Engineer: A tryptophan in a helix, with a leucine beside it, marks this site on a carboxymuconolactone decarboxylase family protein from an Alphaproteobacteria bacterium. The binder is a nanobody, numbered sequentially along its chain.

The target: MNRWLLTKLLEWGKTQIGDVNMDYAYHLRDVAPSRLWRFSMIKVVEGNRKFTPADAYHTAGMAAAMVEDCGPCVQIHVNLALKDGVGADVLRALAARQLDKVPPHVALAFRYGEAVSRGEMADDMRDAIRKLWGEKGLIELAFVIATARFYPGLKRGLGFAHTCERVVVNDRVTPTAKVA

The starting nanobody: QVQLVESGGGSVQAGGSLRLSCAASGNILDFFAMGWFRQGPGKEREGVASILPKVGLTYYTDSVKGRFTISQDNAKNTIYLQMNSLKPEDTAMYFCAGTKDPRTSTYYASDMAYWGRGTQVTVSS

Here is the predicted structure of the unmutated complex.
């Protein structure tokens, strides 16, 4: 794959997800360009949001990124949530894990994203999600959690991991809660 | 067309209790979210408490946490708001509201599609 074209792909990607650390992606461009090309297909695997509200959807992915302790990943989920119309106050509360300050369907999506990412029992949460959004909604949340966890795992394997200590929401720096 | 009818409002001394009822003319389990909003004199309508009838999850605004309890009775297609330790600041018109759209936020009054006519609650000092 042409290195110049892959550079243009990465630069375009930054316009979509914001100014976050992408050093690992530029490393792949230089060392394993076919891997970078295939990596770009993760968004195709994730699919489109159709059956869940934007706030629950992005919350599930954000929770997964927080469990994985990936600062840039959490920032990407926050940026995409803002573009999809999720309220900044909700995102700040989620970053601080103040689940009593968000709508109950959002709190449910957060706890589900946490439980799945930790490999914990989630049966009651899956049942609740099915009742709210159906099996298709559950699948949608499961996929966004799975794809959210791909990036931190790859980064750790390559030695490009960054911890999650804070996130920026509409130009306000918010400390992130450490998910134990 | 589903109608929401509030009852149980009235006047009470500070520290007292009231229980509001909201009867739906249809199945409350068809709602994604139902809840209570209130509007005090010269103030904008604000959310008080909400419930997701299909799953029983609840939310309360900070000013009523520990004092108010939202609940549901599926057989009667009714939600309730038990209001304890009432304060003069709780004086307002209380509205039952809901939405059936599972893909919208339920954070603001503008997210709600169904509204009752309201019931007055007055708390004297």
């Amino acid at each position: 794959m042409n290195r110049w074209l892959l550079t243009k792909l990465l630069e375009w990607g930054k316009t979509q997800i914001g100014d976050v650390n992408m050093d690992y992606a530029y490393h792949l461009r230089d060392v394993a360009p076919s891997r970078l090309w295939r990596f770009s297909m993760i968004k195709v695997v994730e699919g489109n949001r159709k059956f869940t509200p934007a706030d629950a959807y992005h919350t599930a992915g954000m929770a997964a990124a927080m469990v994985e302790d990936c600062g840039p990943c959490v920032q990407i989920h926050v940026n995409l949530a803002l573009k999809d119309g999720v309220g900044a106050d909700v995102l700040r509360a989620l970053a601080a894990r103040q689940l009593d300050k968000v709508p109950p369907h959002v709190a449910l999506a957060f706890r589900y994203g946490e439980a799945v990412s930790r490999g914990e029992m989630a049966d009651d949460m899956r049942d609740a999600i099915r009742k709210l959004w159906g099996e298709k909604g559950l699948i949608e949340l499961a996929f966004v959690i799975a794809t959210a966890r791909f990036y931190p795992g790859l980064k750790r394997g390559l030695g490009f991991a960054h911890t999650c200590e804070r996130v920026v929401v509409n130009d306000r720096v918010t400390p992130t809660a450490k998910v134990a | 067309q589903v109608q929401l009818v509030e009852s149980g409002g009235g006047s009470v001394q500070a520290g007292g209790s009231l229980r509001l009822s909201c009867a739906a003319s249809g199945n409350i389990l068809d709602f994604f979210a139902m809840g209570w909003f209130r509007q005090g004199p010269g103030k904008e309508r604000e959310g008080v408490a909400s419930i997701l009838p299909k799953v029983g999850l609840t939310y309360y605004t900070d000013s009523v946490k520990g004092r108010f309890t939202i609940s549901q009775d599926n057989a009667k297609n009714t939600i309730y708001l038990q209001m304890n330790s009432l304060k003069p600041e709780d004086t307002a018109m209380y509205f039952c509201a809901g939405t059936k759209d599972p893909r919208t936020s339920t954070y603001y009054a503008s997210d709600m599609a169904y509204w009752g006519r309201g019931t007055q609650v007055t708390v004297s000092s």

How do they meet?

Analyst: Every structure and binding effect here is computed, not measured. The binder's Phe32, in CDR1, rests against that tryptophan, Trp133, and the target's His105 and Leu132. CDR2 covers neighboring helical surface, CDR3 reaches the target's Phe51, Asp55 and Pro103, and the framework forms two salt bridges. This design is our first baseline.

Engineer: The first trial puts tyrosine in place of the binder's Phe32, glycine in place of Arg103 and asparagine in place of Ser105. What happens?

Analyst: Binding is predicted to weaken sharply, and no reliable complex emerges. Phe32's contacts, Arg103's contact with the target's Phe51 and Ser105's hydrogen bond to the target's Asp55 are all at stake, so no single swap can be blamed.

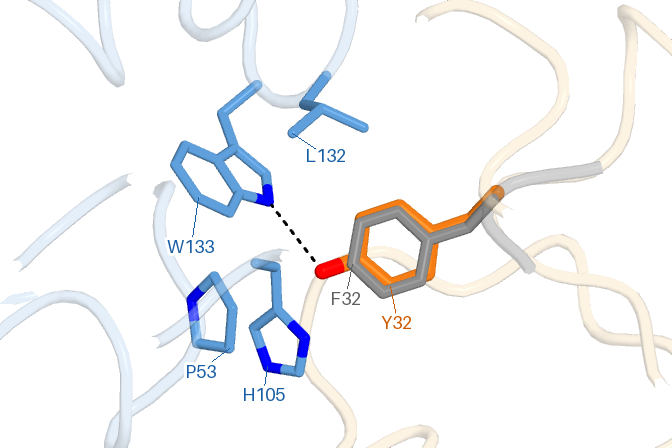
Tyrosine in place of Phe32 near the target's His105, Leu132 and Trp133, with the old side chain gray, the new one orange and target residues blue. Throughout, dashed lines are the polar contacts of just the one model drawn; the description keeps to bonds found in a majority of the models.

Engineer: What about tryptophan in place of Val55, in CDR2?

Analyst: The calculation strongly disfavors it and finds no dependable binding position. Valine fits against the target's Ala128, Lys131 and Leu132, where a double ring probably lacks room.

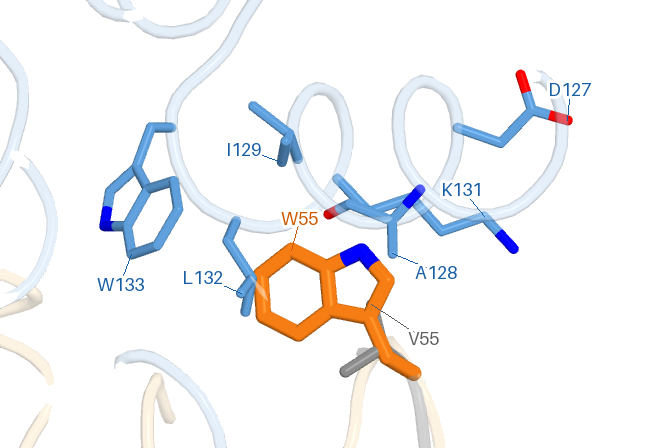
Tryptophan in place of Val55, overlaid near the target's Ala128, Lys131 and Leu132.

Engineer: And leucine in place of the binder's Phe32, threonine in place of Val55 and leucine in place of Pro102?

Analyst: That comes out far behind in the prediction, with the binder's placement uncertain. It removes an aromatic ring, brings a hydroxyl toward the target's Leu132 and loosens the backbone that hydrogen-bonds to Trp133. Any of these could contribute.

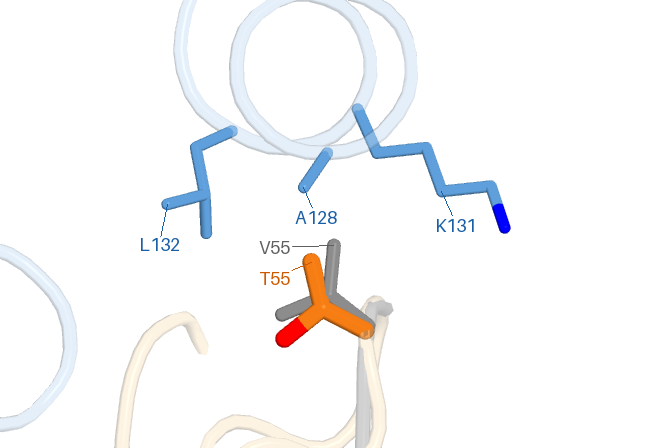
Threonine in place of Val55, beside the target's Ala128, Lys131 and Leu132.

Engineer: How does leucine in place of Arg103, in CDR3, fare?

Analyst: It is predicted to strengthen binding and joins the baseline. Arginine touches the target's Phe51, while leucine touches both Phe51 and Thr52. A compact, uncharged side chain plausibly suits this loop, which also carries positive charge.

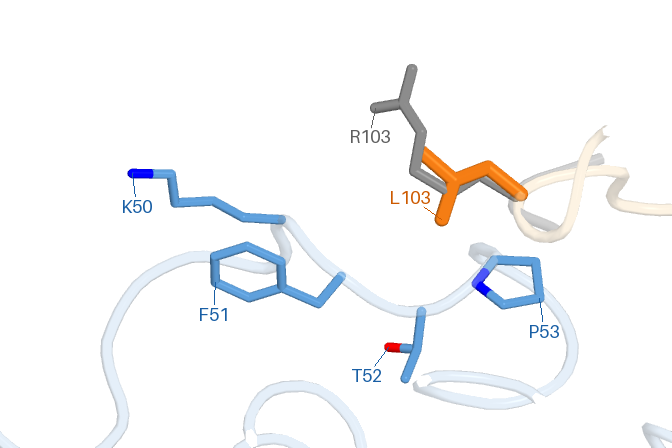
Leucine in place of Arg103, beside the target's Phe51 and Thr52.

Engineer: Now take serine in place of the binder's Phe32, arginine in place of Ser50 and isoleucine in place of Tyr59.

Analyst: By the model, this variant is much less likely to bind, and it has no settled position. Ser50 only grazes the target's Pro104, and arginine may crowd it. Two rings also disappear, including Tyr59's against the target's Lys101, Val102 and Pro104, so the causes are entangled.

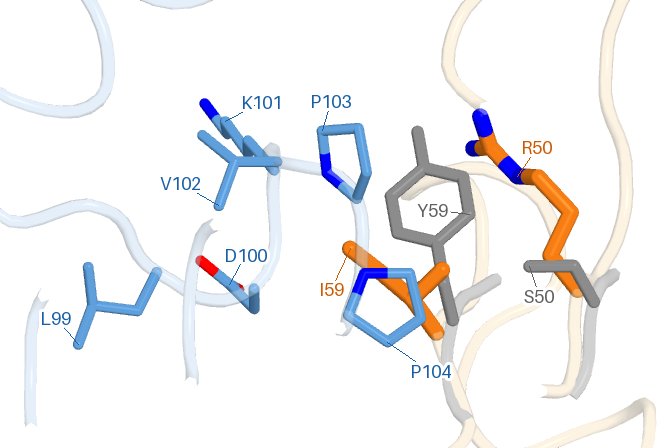
Isoleucine in place of Tyr59 and arginine in place of Ser50, near the target's Lys101, Val102 and Pro104.

Engineer: What does serine in place of Leu57, in CDR2, do?

Analyst: It comes out behind in the prediction. Leucine meets the target's Leu108, whereas the shorter serine touches Pro104 instead. Losing that hydrophobic pairing is the likely cost.

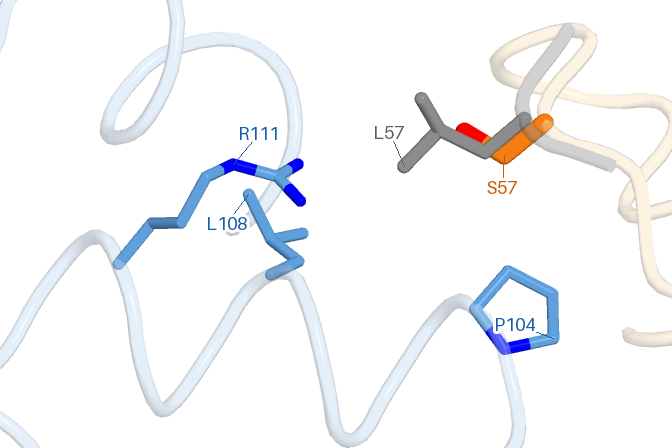
Serine in place of Leu57, near the target's Pro104 and Leu108.

Engineer: And valine in place of Tyr107, in CDR3?

Analyst: Predicted binding is about the same, so the baseline keeps tyrosine. Both side chains lie against the target's Pro103, suggesting that this contact needs no ring. The binder's Leu103 also picks up the target's Pro53, without evident benefit.

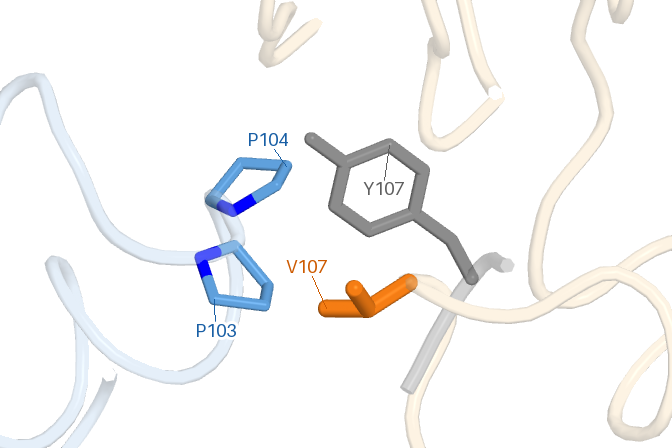
Valine in place of Tyr107, beside the target's Pro103 and Pro104.

Engineer: Suppose we have glutamate in place of the binder's Leu52, proline in place of Leu57 and phenylalanine in place of Tyr107.

Analyst: The set is heavily disfavored by the calculation, which yields no trustworthy complex. Leu52 nestles among the target's Pro104, His105 and Leu132, where burying a charge could be costly. Proline might also distort CDR2, though neither effect is isolated.

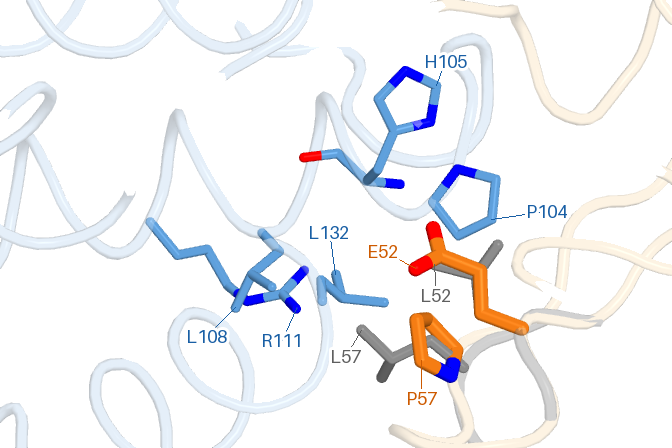
Glutamate in place of Leu52 and proline in place of Leu57, overlaid near the target's Pro104, His105, Leu108 and Leu132.

Engineer: What about aspartate in place of the binder's Gly56, serine in place of Thr106 and valine in place of Tyr107?

Analyst: Together they come out ahead in the prediction, and all three enter the baseline. Thr106 has no steady target contact, but Ser106 touches the target's Pro104 and His105 and hydrogen-bonds to the histidine. Position 56 makes no lasting contact either way, and Val107 still meets the target's Pro103. Serine is a plausible contributor, but this trial cannot assign the credit.

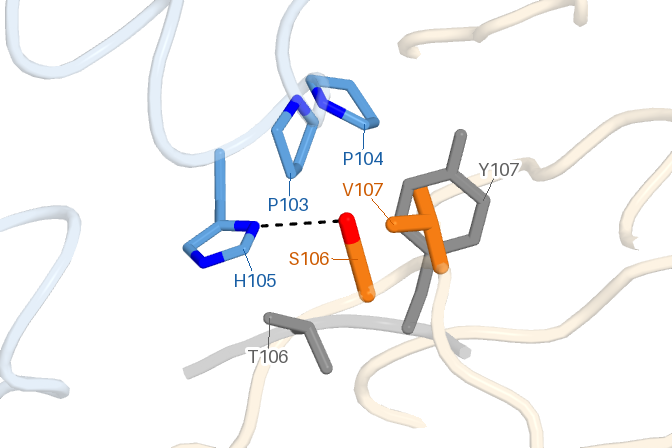
Serine in place of Thr106 and valine in place of Tyr107, beside the target's Pro103, Pro104 and His105.

Engineer: How about histidine in place of Tyr59, in CDR2?

Analyst: The prediction is essentially unchanged, and tyrosine stays. Histidine keeps the contact with the target's Pro104 but gives up Lys101 and Val102, while the binder's Ser106 slips off Pro104. Perhaps a flat ring against that proline matters more than the extra reach.

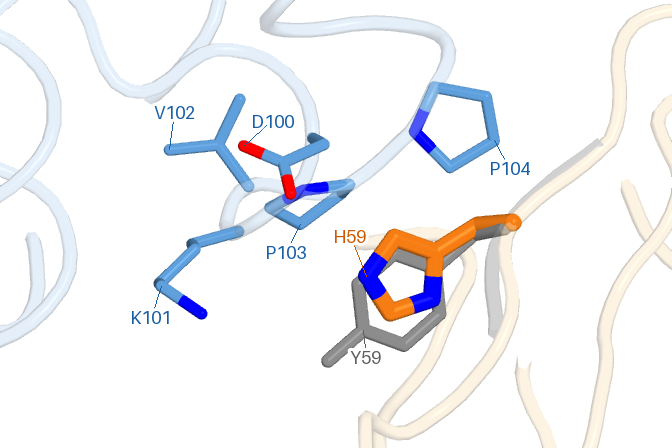
Histidine in place of Tyr59, near the target's Lys101, Val102 and Pro104.

Engineer: Consider asparagine in place of the binder's Val55, methionine in place of Tyr59 and tryptophan in place of Tyr108.

Analyst: These are predicted to weaken binding greatly, leaving no credible arrangement. A polar amide replaces valine beside the target's Leu132, position 59 loses its ring, and a larger ring arrives where Tyr108 only brushes the target's Val90. Their shares are unknown.

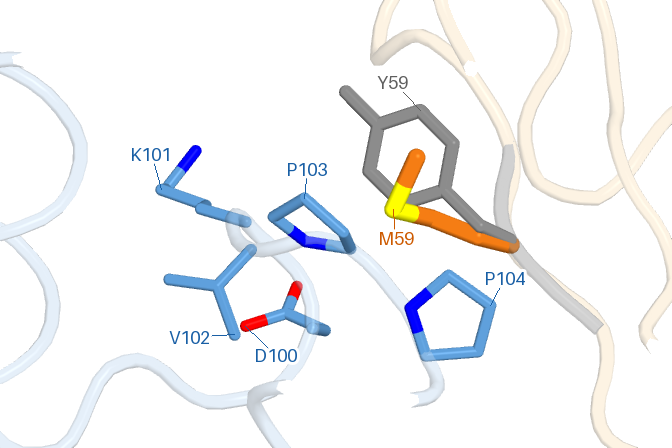
Methionine in place of Tyr59, overlaid near the target's Lys101, Val102 and Pro104.

Engineer: And leucine in place of the binder's Phe32, alone?

Analyst: By the model, it is far less likely to bind. Leucine keeps the target's Leu132 but loses His105 and Trp133. The binder's Leu57 also leaves the target's Leu108, Tyr59 leaves Lys101, and Lys65 loses its hydrogen bond to the backbone of Asp100. The phenyl ring seems to seat the wider interface.

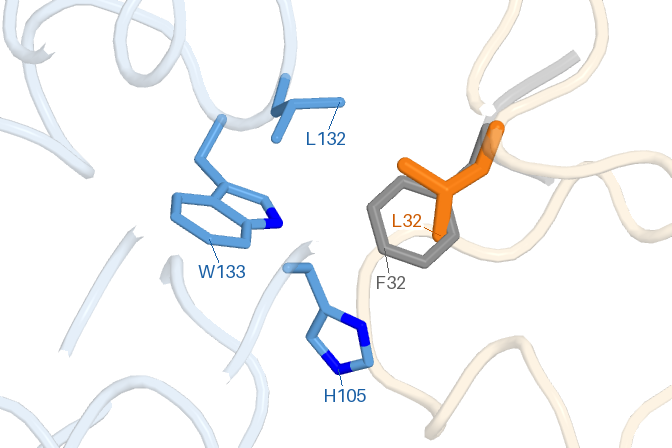
Leucine in place of Phe32, near the target's His105, Leu132 and Trp133.

Engineer: What follows from tyrosine in place of the binder's Leu57, arginine in place of Leu103 and isoleucine in place of Val107?

Analyst: The calculation disfavors the combination. Tyr57 keeps the target's Leu108 and adds Ala128, and Ile107 keeps the target's Pro103. Arg103 retains Phe51, touches Lys50 and hydrogen-bonds to its backbone, but loses Thr52 and approaches the target's Arg49. Repulsion there would fit the earlier preference for leucine, though the other swaps may contribute.

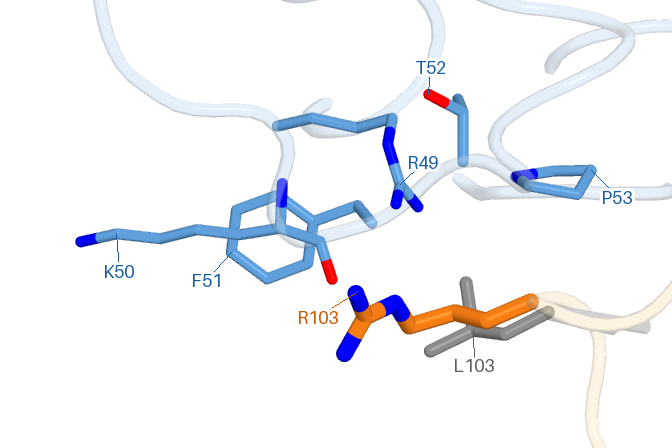
Arginine in place of Leu103, near the target's Arg49, Lys50, Phe51 and Thr52.

Engineer: How does tyrosine in place of Pro102, in CDR3, compare?

Analyst: It comes out level in the prediction, so proline remains. The backbone hydrogen bond to the target's Trp133 survives, and tyrosine adds contact with that residue. The binder's Ser106 loses the target's Pro104, possibly offsetting any gain.

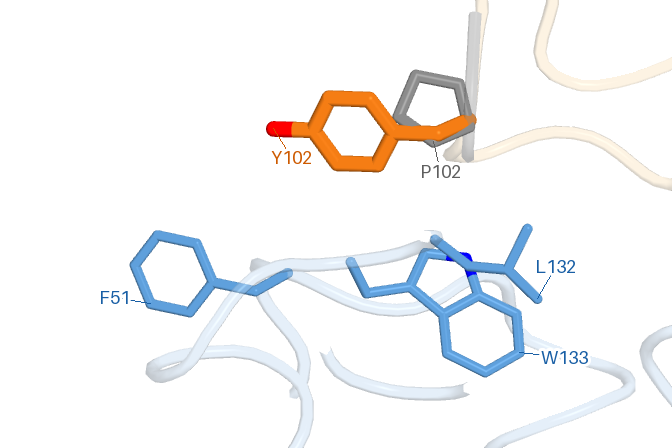
Tyrosine in place of Pro102, near the target's Phe51, Leu132 and Trp133.

Engineer: Take isoleucine in place of the binder's Thr58, valine in place of Tyr59 and tyrosine in place of Leu103.

Analyst: This falls well behind in the prediction, without a convincing bound structure. Thr58 scarcely reaches the target's Pro104, whereas Tyr59 and Leu103 make firmer contacts. Losing the ring at 59 or adding bulk beside the target's Phe51 could each be responsible.

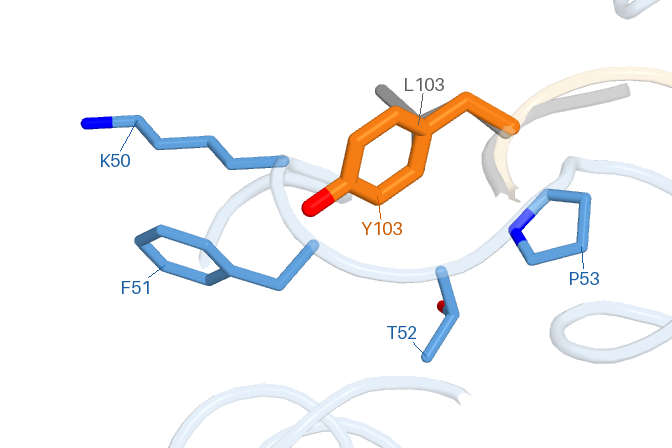
Tyrosine in place of Leu103, near the target's Phe51 and Thr52.

Engineer: What about leucine in place of the binder's Tyr59, glycine in place of Ser106 and tyrosine in place of Val107?

Analyst: Binding is predicted to weaken markedly. Of tyrosine's three target partners, Leu59 keeps only Pro104. Gly106 makes no steady contact, so the hydrogen bond to the target's His105 goes, while Tyr107 still meets Pro103. Positions 59 and 106 are the likelier causes.

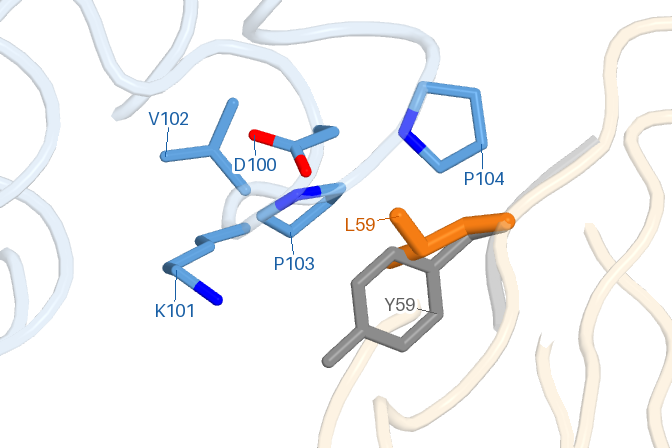
Leucine in place of Tyr59, near the target's Asp100 through Pro104.

Engineer: And leucine in place of Tyr59 by itself?

Analyst: That swap alone is strongly disfavored by the calculation. Leucine touches the target's Val102 and Pro104 but loses Lys101, and the binder's Ser106 loses both its Pro104 contact and its hydrogen bond to His105. Histidine touches less yet is tolerated, so a flat ring may be what keeps the neighboring CDR3 seated.

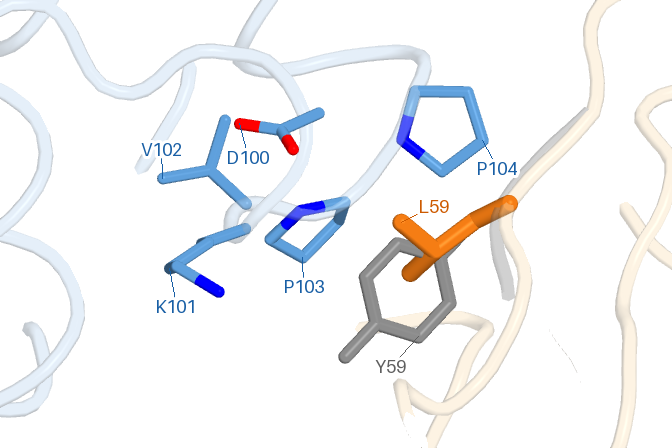
Leucine alone in place of Tyr59, beside the target's Lys101, Val102 and Pro104.

Engineer: What happens with isoleucine in place of the binder's Leu52, alanine in place of Pro102 and aspartate in place of Ser106?

Analyst: The model makes binding much less likely and cannot place the binder with confidence. Isoleucine branches closer to the backbone, alanine relaxes CDR3, and aspartate brings charge toward the target's Pro104 and His105. Which matters most is unresolved.

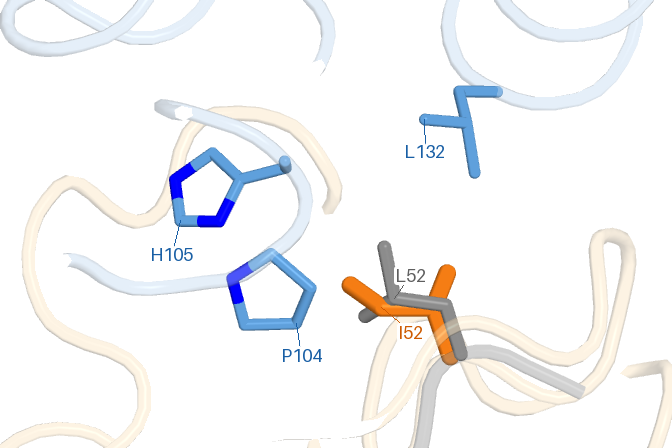
Isoleucine in place of Leu52, beside the target's Pro104, His105 and Leu132.

Engineer: Which design is best overall?

Analyst: The one carrying Asp56, Leu103, Ser106 and Val107. It is predicted to bind far better than the starting nanobody, with a confidently modelled interface.

Its sequence: QVQLVESGGGSVQAGGSLRLSCAASGNILDFFAMGWFRQGPGKEREGVASILPKVDLTYYTDSVKGRFTISQDNAKNTIYLQMNSLKPEDTAMYFCAGTKDPLTSSVYASDMAYWGRGTQVTVSS

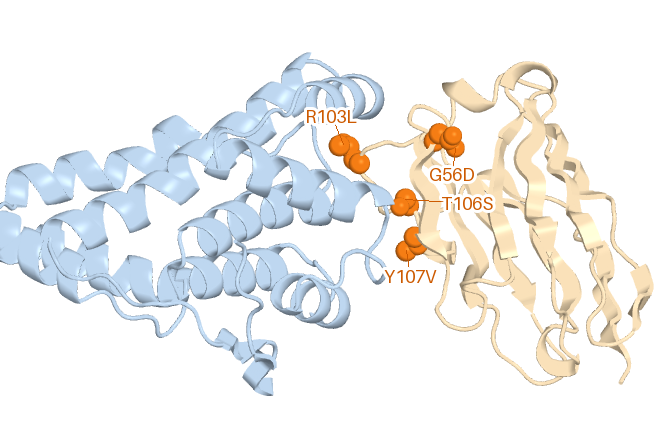
The whole final complex, with the target pale blue, the binder pale orange and side chains that differ from the start as orange spheres.

Engineer: So what does this target want from a binder?

Analyst: The predictions favor phenylalanine at binder position 32, against the target's His105, Leu132 and Trp133, and a flat ring, tyrosine or histidine, at 59 over Pro104. They favor compact valine at 55, leucine at 57 against the target's Leu108, and leucine at 103 against Phi51's ring, or more exactly against Phe51 and Thr52 together. Ser106, hydrogen-bonded to the target's His105, and Leu52 belong to the best design, though neither is tested alone.

That design also keeps the binder's Ser105 bonded to the target's Asp55, and salt bridges from its Asp62 and Lys65 to the target's Lys101 and Asp100. Position 102 accepts proline or tyrosine, and 107 accepts tyrosine or valine. The predictions argue against leucine at 32 or 59, great bulk at 55, a small polar side chain at 57 and arginine at 103.